# Fitting a helical minibinder to a bacterial single-stranded DNA-binding protein

This site poses a problem of mixed chemistry. Its strands and loops set exposed aromatic rings among lysines, arginines and small hydroxyl-bearing side chains. A binder has to cover the greasy patches while leaving the polar groups with partners or access to water.

The target is a bacterial single-stranded DNA-binding protein: MNKWIGIGRLVSDAELQFTAGKGTAVAKFKIAIDDGYGEHKKTDFIPIILWGKSAENLSSYLTKGTQVAVSGKISTRSWDKQDGTKGYATEITADMYGGIKLLGGKKNKSSSPFDGGNFEEDINPVDDGDCPF

The starting binder is an 80-residue helical design: GSEAEDAAEFDMLIARSKDVYEAMEAAKSKAEYRAALPLAEDLIRRYEALRKRRPYNEDIALFLHLAREMREDLEYEIAN

Predicted complex (target, then binder):
């Protein structure tokens, strides 16, 4: 059994790879996943590969900051580099059906200019007059 | 061939990979999985040849890896 499930937000817009006459073949992106609690919090950056009809249908929504739930397979690969060393990658290939679920639009645009929407808005005095919740 | 010819070959192989992947997605029987297996094997053979000509192209390496994953998934579905 090879199954990976995670929730995170895109660190940048998805990189799209097209084919002539067939539209988007692959969407490649990384998601930021917070892990741990308290003093052991850290962020992992997990590369995701999405292809097939889902890549075509979701490509315009896979933008920086979008929160997604991902279901798929984890795999590793290696290759020879020009300098004689090996490159390595660990990637998640999203499932054919339901492998990506958009969990909401851009965070913090409807509530606050701060990026801390999970506990309270960050205290940013520049835009405190609005109640952007 | 030339770099342009290899790029055109790679683009065609990506399009075929998408078609095989969508056929696996739509498959409802072992017979349909068996029909897709030789297509995945042909993709692997062609990606291997292309990688031999362009050994440091990381995108070719990625798609060869994905084609091998497709073959493994097909073999599992046929066997189980």
């Amino acid at each position: 059994m090879n199954k990976w499930i995670g929730i995170g937000r895109l660190v940048s817009d998805a990189e799209l790879q097209f084919t002539a006459g067939k539209g988007t073949a692959v969407a490649k992106f990384k998601i930021a996943i917070d892990d741990g609690y308290g003093e052991h919090k850290k962020t992992d950056f997990i590369p995701i590969i999405l292809w097939g009809k889902s890549a075509e249908n979701l490509s315009s929504y896979l933008t920086k900051g979008t929160q997604v739930a991902v279901s798929g397979k984890i795999s590793t690969r290696s290759w020879d580099k020009q300098d004689g060393t090996k490159g390595y990658a660990t990637e998640i290939t999203a499932d054919m059906y339901g492998g990506i679920k958009l969990l909401g639009g851009k965070k913090n645009k409807s509530s606050s200019p701060f990026d801390g929407g999970n506990f309270e808005e960050d205290i940013n005095p520049v835009d405190d007059g609005d109640c952007p919740f | 061939g030339s770099e342009a010819e290899d790029a055109a070959e790679f683009d065609m192989l990506i399009a075929r990979s998408k078609d095989v992947y969508e056929a696996m997605e739509a498959a409802k029987s072992k017979a349909e999985y068996r029909a897709a297996l030789p297509l995945a094997e042909d993709l692997i053979r062609r990606y291997e040849a292309l990688r031999k000509r362009r050994p440091y192209n990381e995108d070719i390496a990625l798609f060869l890896h994905l084609a091998r994953e497709m073959r493994e998934d097909l073999e599992y579905e046929i066997a189980n």

Every structure here is a model, and every verdict on binding is a prediction drawn from the modelled interface, not a measurement. Substitutions are always in the binder. Each variant is built on and compared with the baseline, the best design up to that point.

## Helices and loop along the aromatic face

What effect does F10L+L66N have on binding? The predicted effect is unfavourable. In the baseline, binder Phe10 in helix 1 only grazes target Gln17, while binder Leu66 in helix 3 rests against target Trp51. The variant cannot be placed reliably on the target. Both substitutions shrink a hydrophobic side chain, but their effects cannot be separated.

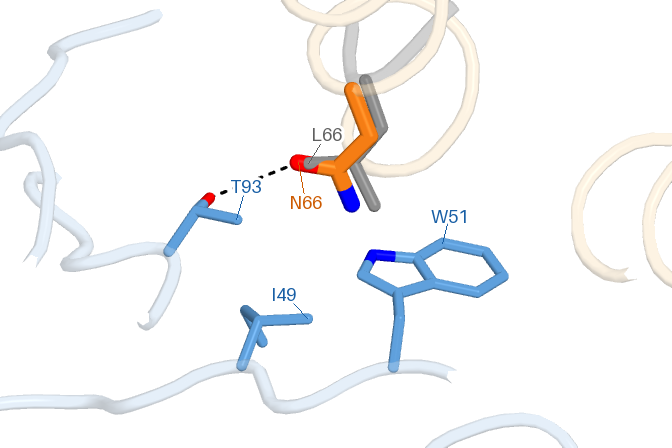
L66N near target Ile49, Trp51 and Thr93, with the old side chain in gray, the new one in orange and target residues in blue. Only one of the repeated predictions is pictured each time, with dashes for its possible hydrogen bonds; the description keeps to bonds found in a majority of the models.

Should E58L be avoided? Yes, predicted binding drops sharply. Glu58, in the binder loop before helix 3, lies against target Trp79 and hydrogen-bonds to it. Leucine offers nonpolar surface but no side-chain hydrogen bond, and the model finds no dependable binding mode. This suggests that the position needs a polar tip, even beside an aromatic ring.

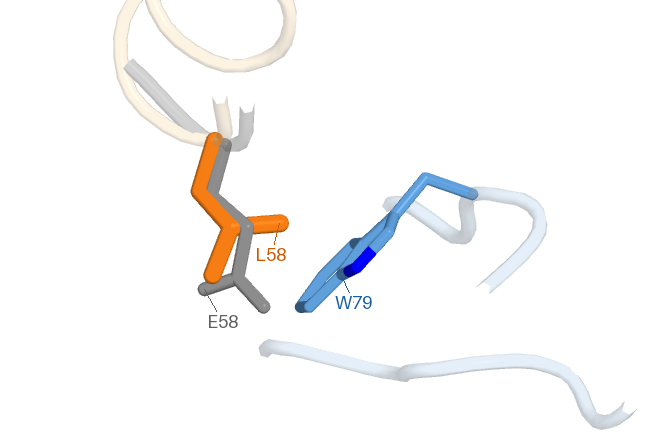
E58L beside target Trp79, with the variant laid onto the earlier design's pose.

Would the binder bind better or worse after E22R+R51W? Much worse, the model predicts. Binder Glu22 in helix 1 sits against target Lys53, and binder Arg51 in helix 2 skims target Ser78, Trp79 and Asp80. The variant's placement is uncertain. Arginine beside a lysine could be repelled, though the bulky new tryptophan could also be responsible.

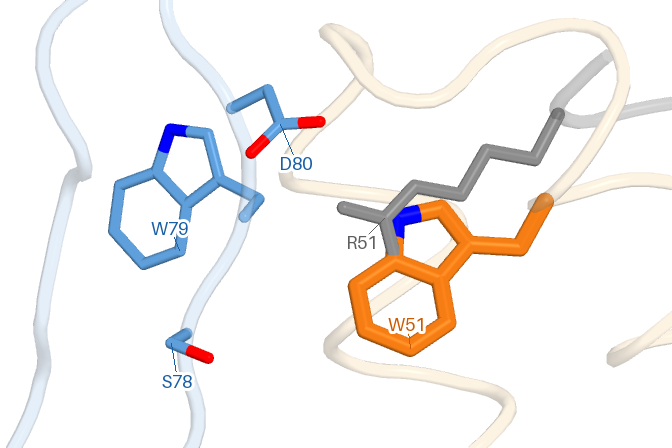
R51W near target Ser78, Trp79 and Asp80.

How does I14V+E25I change binding? It severely erodes predicted binding. On helix 1, binder Ile14 touches target Gln17 and Thr19, while binder Glu25 meets target Met96 and Tyr97, with a backbone hydrogen bond to the latter. No trustworthy complex emerges. Valine shortens the reach of one position and isoleucine removes the charge of the other, and either may matter.

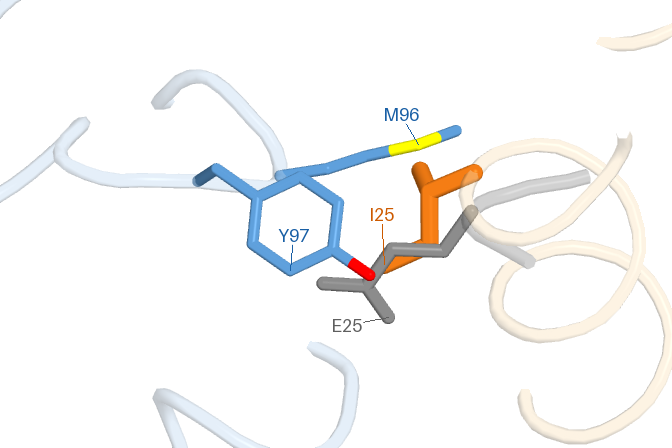
E25I near target Met96 and Tyr97, with the variant laid onto the earlier design's pose.

Is L62A expected to increase affinity? No, a large decrease is expected. Binder Leu62 in helix 3 leans on target Arg77, whose long hydrocarbon stem can serve as a packing surface. With alanine, the binder has no well-defined position. A lone methyl group probably leaves too much of this space empty.

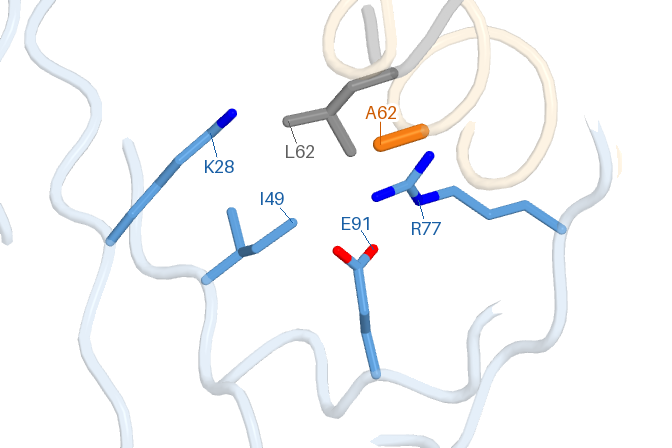
L62A among target Lys28, Ile49, Arg77 and Glu91.

What does E58Q+E69D do to binding? Predicted binding is essentially unaltered, and the baseline stays. Binder Gln58 still lies against target Trp79, though the hydrogen bond disappears. In helix 3, binder residue 69 trades a hydrogen bond to target Ser75 for a salt bridge to target Lys73. Set beside E58L, this suggests that polarity at position 58 matters more than that particular bond, unless the new salt bridge masks a loss.

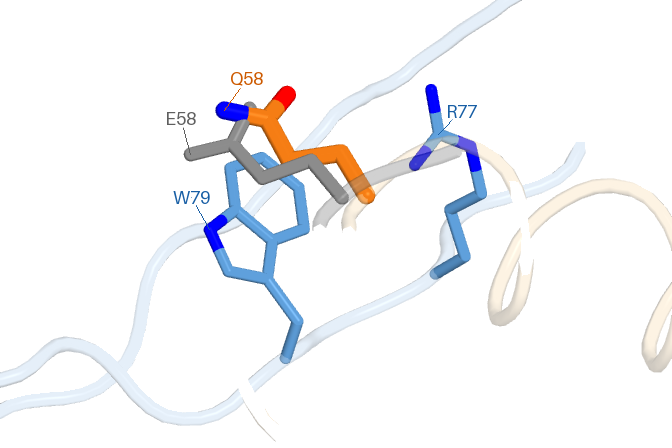
E58Q near target Arg77 and Trp79.

Should E25D+M70E be avoided? Yes, the model predicts a steep fall in binding and cannot settle on an arrangement. Aspartate shortens the binder side chain that meets target Met96 and Tyr97. Glutamate puts a charge where binder Met70, in helix 3, touches target Trp51. Charging a hydrophobic contact is plausibly costly, but it is not tested alone.

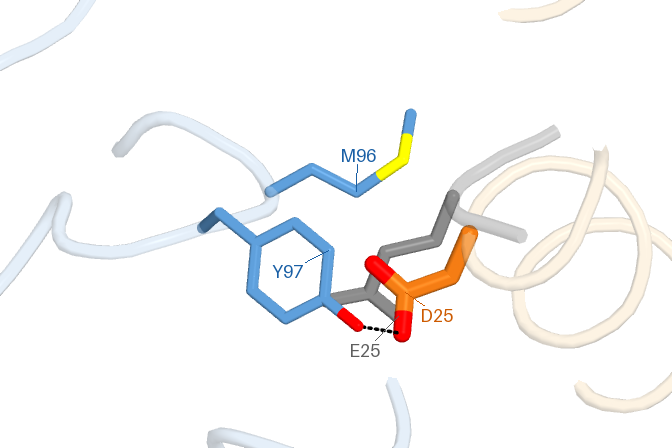
E25D near target Met96 and Tyr97.

## Helix 1 and its neighbours across the target's loops

Would the binder bind better or worse after A15D+E69D? Better, by prediction, and this variant becomes the baseline. Binder Ala15 simply touches target Thr19 and Lys22. Aspartate keeps those contacts and adds hydrogen bonds to target Thr19, Thr24 and the backbone of Lys22, a loop region rich in donors for a carboxylate. Binder Asp69 again pairs with target Lys73. E69D also appeared in a neutral variant, so Asp15 is the likelier source of the gain, though neither is isolated.

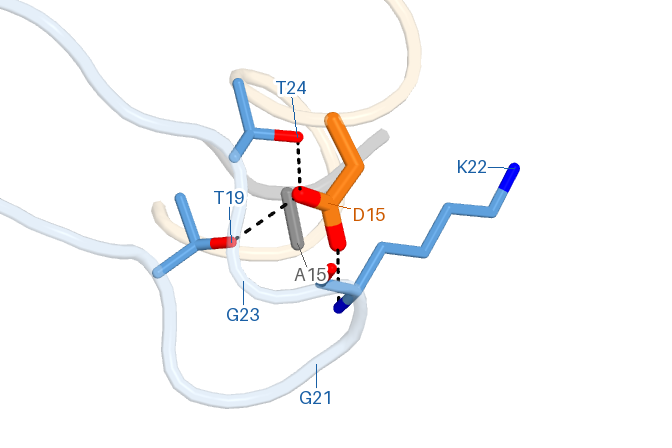
A15D beside target Thr19, Gly21, Lys22, Gly23 and Thr24.

How does E22V change binding? It weakens predicted binding. In the new baseline, binder Glu22 lies against target Met96 and Tyr97 and hydrogen-bonds to Tyr97. Valine retains only the Met96 contact, and binder Glu25 also loses its hydrogen bond to that residue's backbone. A short nonpolar side chain seems to lack both the reach and the acceptor needed here.

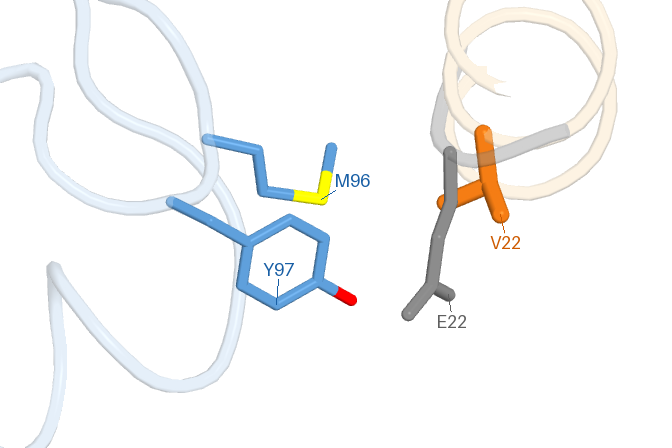
E22V near target Met96 and Tyr97.

Is D15H+K18I expected to increase affinity? No, a decrease is expected. Binder His15 touches target Lys22 but makes none of the aspartate's hydrogen bonds. Binder Lys18 stretches across target Thr24, Trp51, Gly52 and Met96, whereas isoleucine meets only Ala25 and Gly52. The lost polar network is a plausible cause, with the altered packing perhaps contributing.

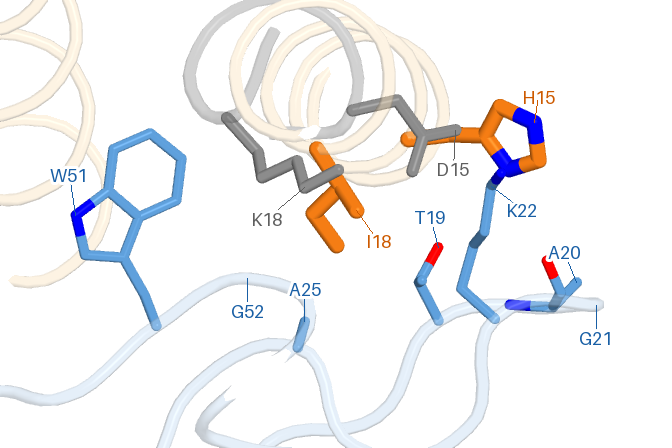
D15H+K18I near target Thr19, Lys22, Ala25, Trp51 and Gly52.

What effect does K18V+L62H have on binding? Binding is predicted to suffer. Binder Val18 keeps only the contact with target Trp51. Binder His62 gains a hydrogen bond to target Glu91 and touches Ile49, but leaves target Arg77. The new bond apparently fails to repay the packing lost at one or both positions.

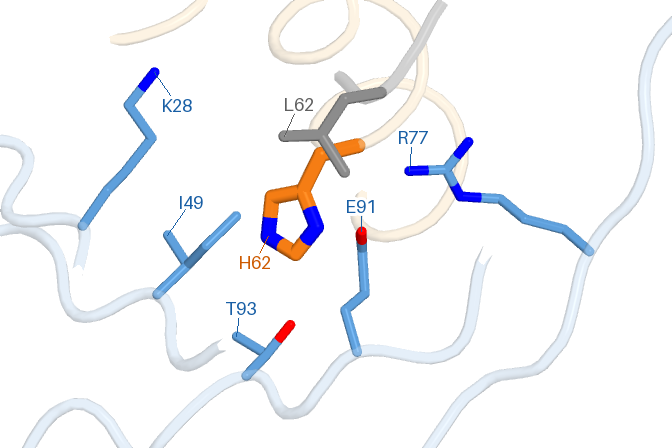
L62H among target Lys28, Ile49, Arg77, Glu91 and Thr93.

Should I14L+E25V be avoided? Not necessarily, since it is predicted to be neutral, and the baseline is unchanged. Binder Leu14 keeps target Thr19 and also reaches Trp51. Binder Val25 touches target Tyr97, giving up glutamate's hydrogen bonds to the target backbone but escaping the like charge of target Asp95. These gains and losses may cancel, and glutamate at position 25 is evidently not indispensable in this setting.

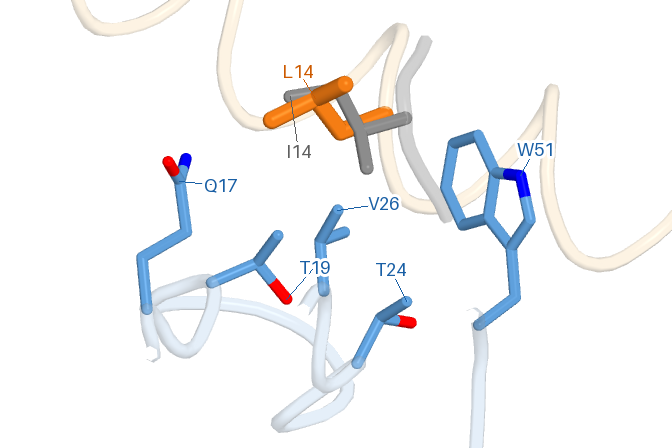
I14L near target Gln17, Thr19, Thr24, Val26 and Trp51.

Would the binder bind better or worse after K18D+H65Q? Better, the model predicts, so both substitutions join the baseline. Binder Asp18 withdraws from target Trp51, Gly52 and Met96, stays against Thr24 and forms a salt bridge with target Lys22. In helix 3, Gln65 gives up histidine's contacts with target Ser75 and Arg77 and only brushes Thr76. Binder Pro55 also gains a backbone hydrogen bond with target Asp80. Charge pairing could explain why aspartate fares better than isoleucine or valine at position 18, but each comes with a second substitution.

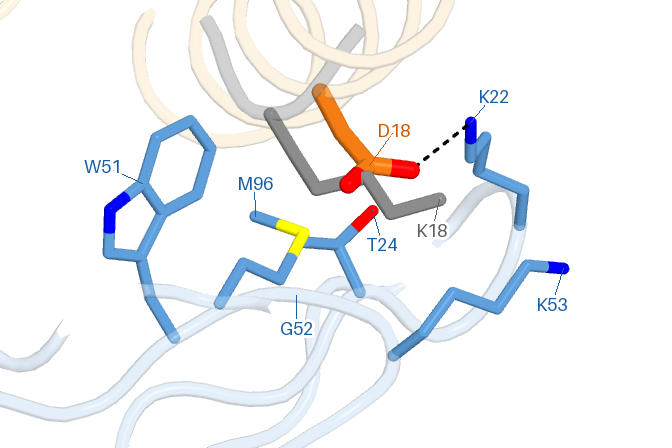
K18D near target Lys22, Thr24, Trp51, Gly52, Lys53 and Met96.

## Helix 3 and the surface around target Trp51

How does A61P change binding? It boosts predicted binding and is carried into the baseline. Binder Ala61 makes only glancing contact with target Arg77, Ser78 and Trp79, and proline likewise just brushes Arg77 and Ser78. The contacts do not explain the gain. Proline may stiffen the beginning of helix 3, but that is conjecture.

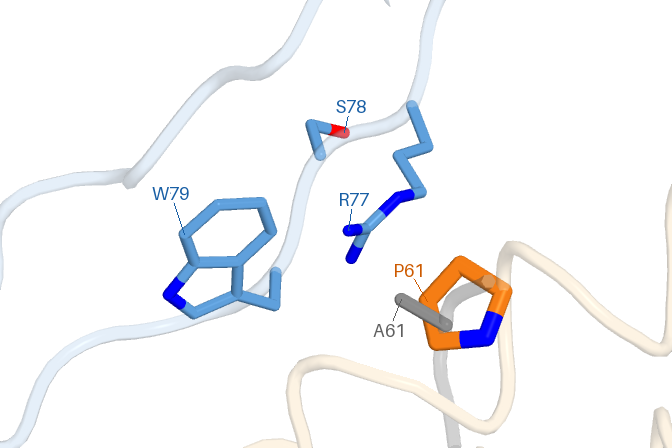
A61P near target Arg77, Ser78 and Trp79.

Is D11Y+D59L expected to increase affinity? No, a large decrease is expected. Binder Asp11 in helix 1 touches target Thr19 and hydrogen-bonds to the backbone of Ala20. Binder Asp59 in helix 3 forms salt bridges with target Lys28 and Arg77. The variant has no reliable docked structure, plausibly because it removes well-partnered carboxylates from separate parts of the interface.

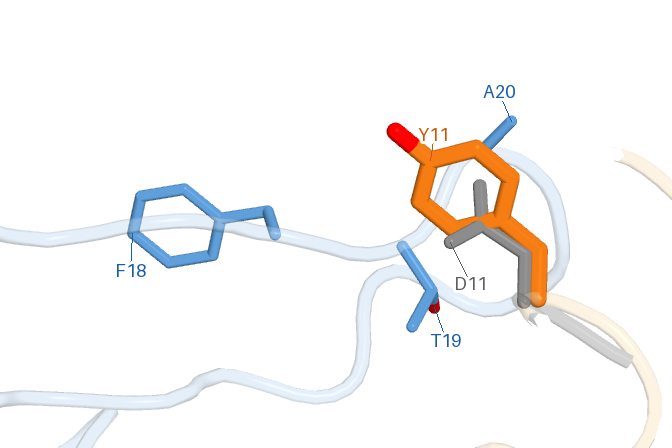
D11Y near target Phe18, Thr19 and Ala20, with the variant laid onto the earlier design's pose.

What does Y21M+F63W do to binding? The predicted effect is strongly unfavourable. Binder Tyr21 in helix 1 spans target Trp51, Met96 and Tyr97, while methionine reaches Thr24 and Met96 and neither ring. In helix 3, binder Trp63 keeps target Trp51 but exchanges Val26 for Thr19. The binder shifts, and its Asp11 loses hold of target Thr19 and Ala20. Either the missing ring or the enlarged one could upset the fit.

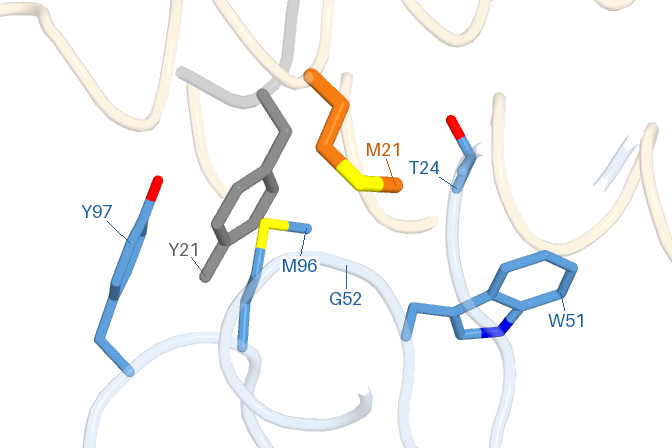
Y21M near target Thr24, Trp51, Gly52, Met96 and Tyr97.

Should L66Q be avoided? Not necessarily, as predicted binding is about the same, and the baseline keeps leucine. Binder Leu66 contacts target Trp51 and Thr93. Glutamine loses Thr93 but stays against Trp51 and hydrogen-bonds to it. Polarity is therefore tolerable here, so the earlier F10L+L66N result may reflect asparagine's shorter reach or the change at position 10.

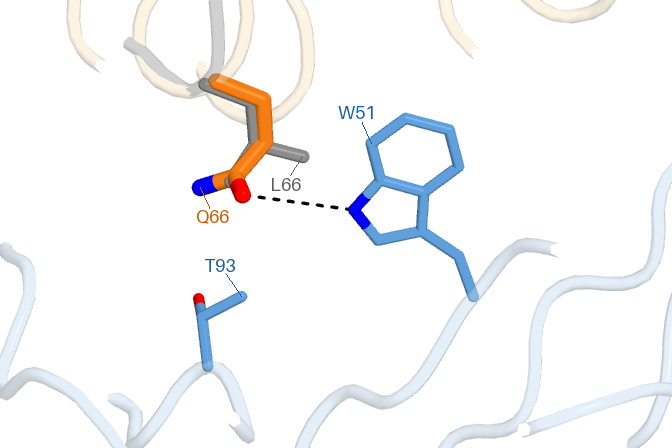
L66Q beside target Trp51 and Thr93.

Would the binder bind better or worse after D19S+F63W? Far worse, by prediction. In helix 1, serine forfeits binder Asp19's salt bridge to target Lys22 and finds no lasting partner. Binder Trp63 again leaves target Val26 for Thr19, and the binder again shifts, losing the same Asp11 contacts. The repetition suggests that tryptophan is too bulky here, although F63W is never tested alone.

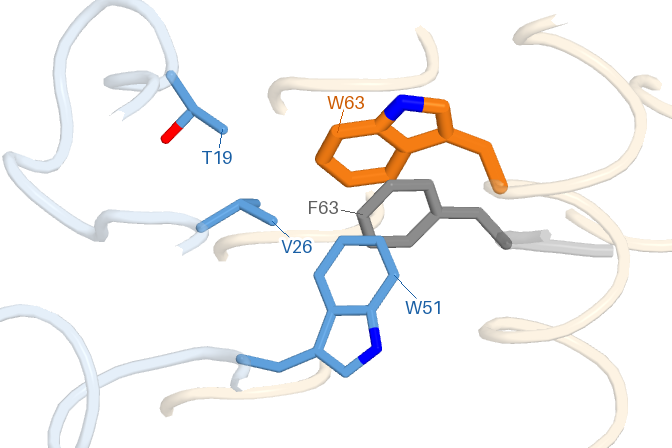
F63W near target Thr19, Val26 and Trp51.

How does I14A+L66F change binding? It greatly erodes predicted binding. Binder Ala14 keeps target Thr19 but no longer reaches Thr24, and binder Phe66 stays on target Trp51 while trading Thr93 for Met96. Binder Asp15 also loses its hydrogen bonds to target Thr24 and the Lys22 backbone. A gap at position 14 or crowding at 66 may unsettle helix 1.

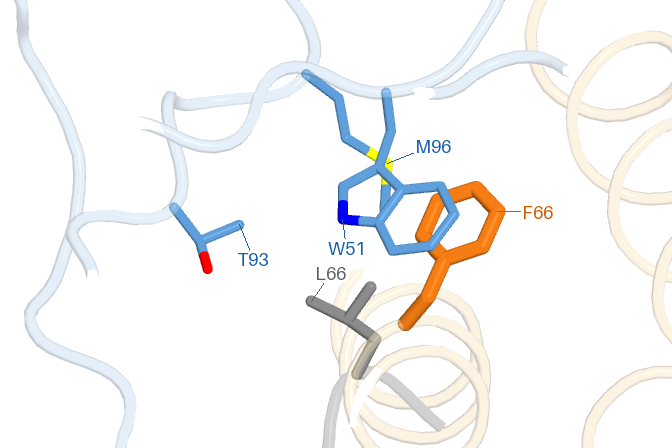
L66F near target Trp51, Thr93 and Met96.

## The interface as a whole

The best design carries A15D+K18D+A61P+H65Q+E69D. Its modelled interface is confident, and its predicted binding is far better than that of the starting binder.

Its sequence is: GSEAEDAAEFDMLIDRSDDVYEAMEAAKSKAEYRAALPLAEDLIRRYEALRKRRPYNEDIPLFLQLARDMREDLEYEIAN

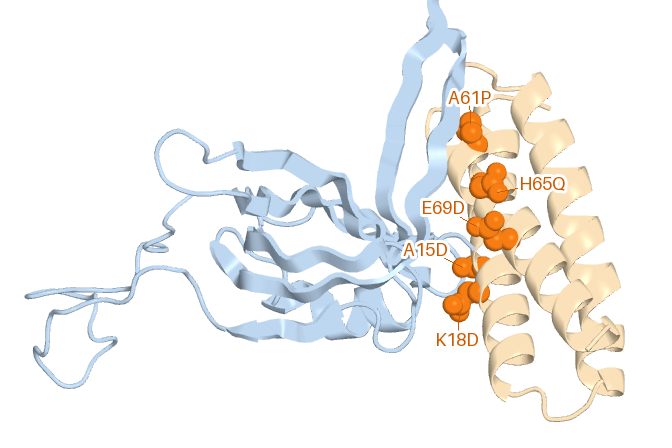
The final complex, with the target in pale blue, the binder in pale orange and side chains that differ from the start as orange spheres.

The predictions favour a binder that meets this target's basic and hydroxyl groups with carboxylates. Binder Asp11, Asp15, Asp18 and Asp19 line the target loop region from Thr19 to Thr24. Binder Asp59 pairs with target Lys28 and Arg77, and binder Asp73 with target Lys73.

Between these polar anchors, the models favour closely sized packing. Binder Tyr21 and Phe63 lie against target Trp51, and Leu62 against target Ile49 and Arg77. Position 14 accepts isoleucine or leucine, and position 66 leucine or glutamine. Long polar side chains suit binder position 22, beside target Tyr97, and position 58, beside target Trp79. Proline is preferred at 61, for reasons the contacts leave open.

The clearest things to avoid, as predicted from single substitutions, are alanine at 62, leucine at 58 and valine at 22. Paired substitutions also caution against tryptophan at 63, shrinking residue 14, charging residue 70 and stripping the binder of its partnered aspartates.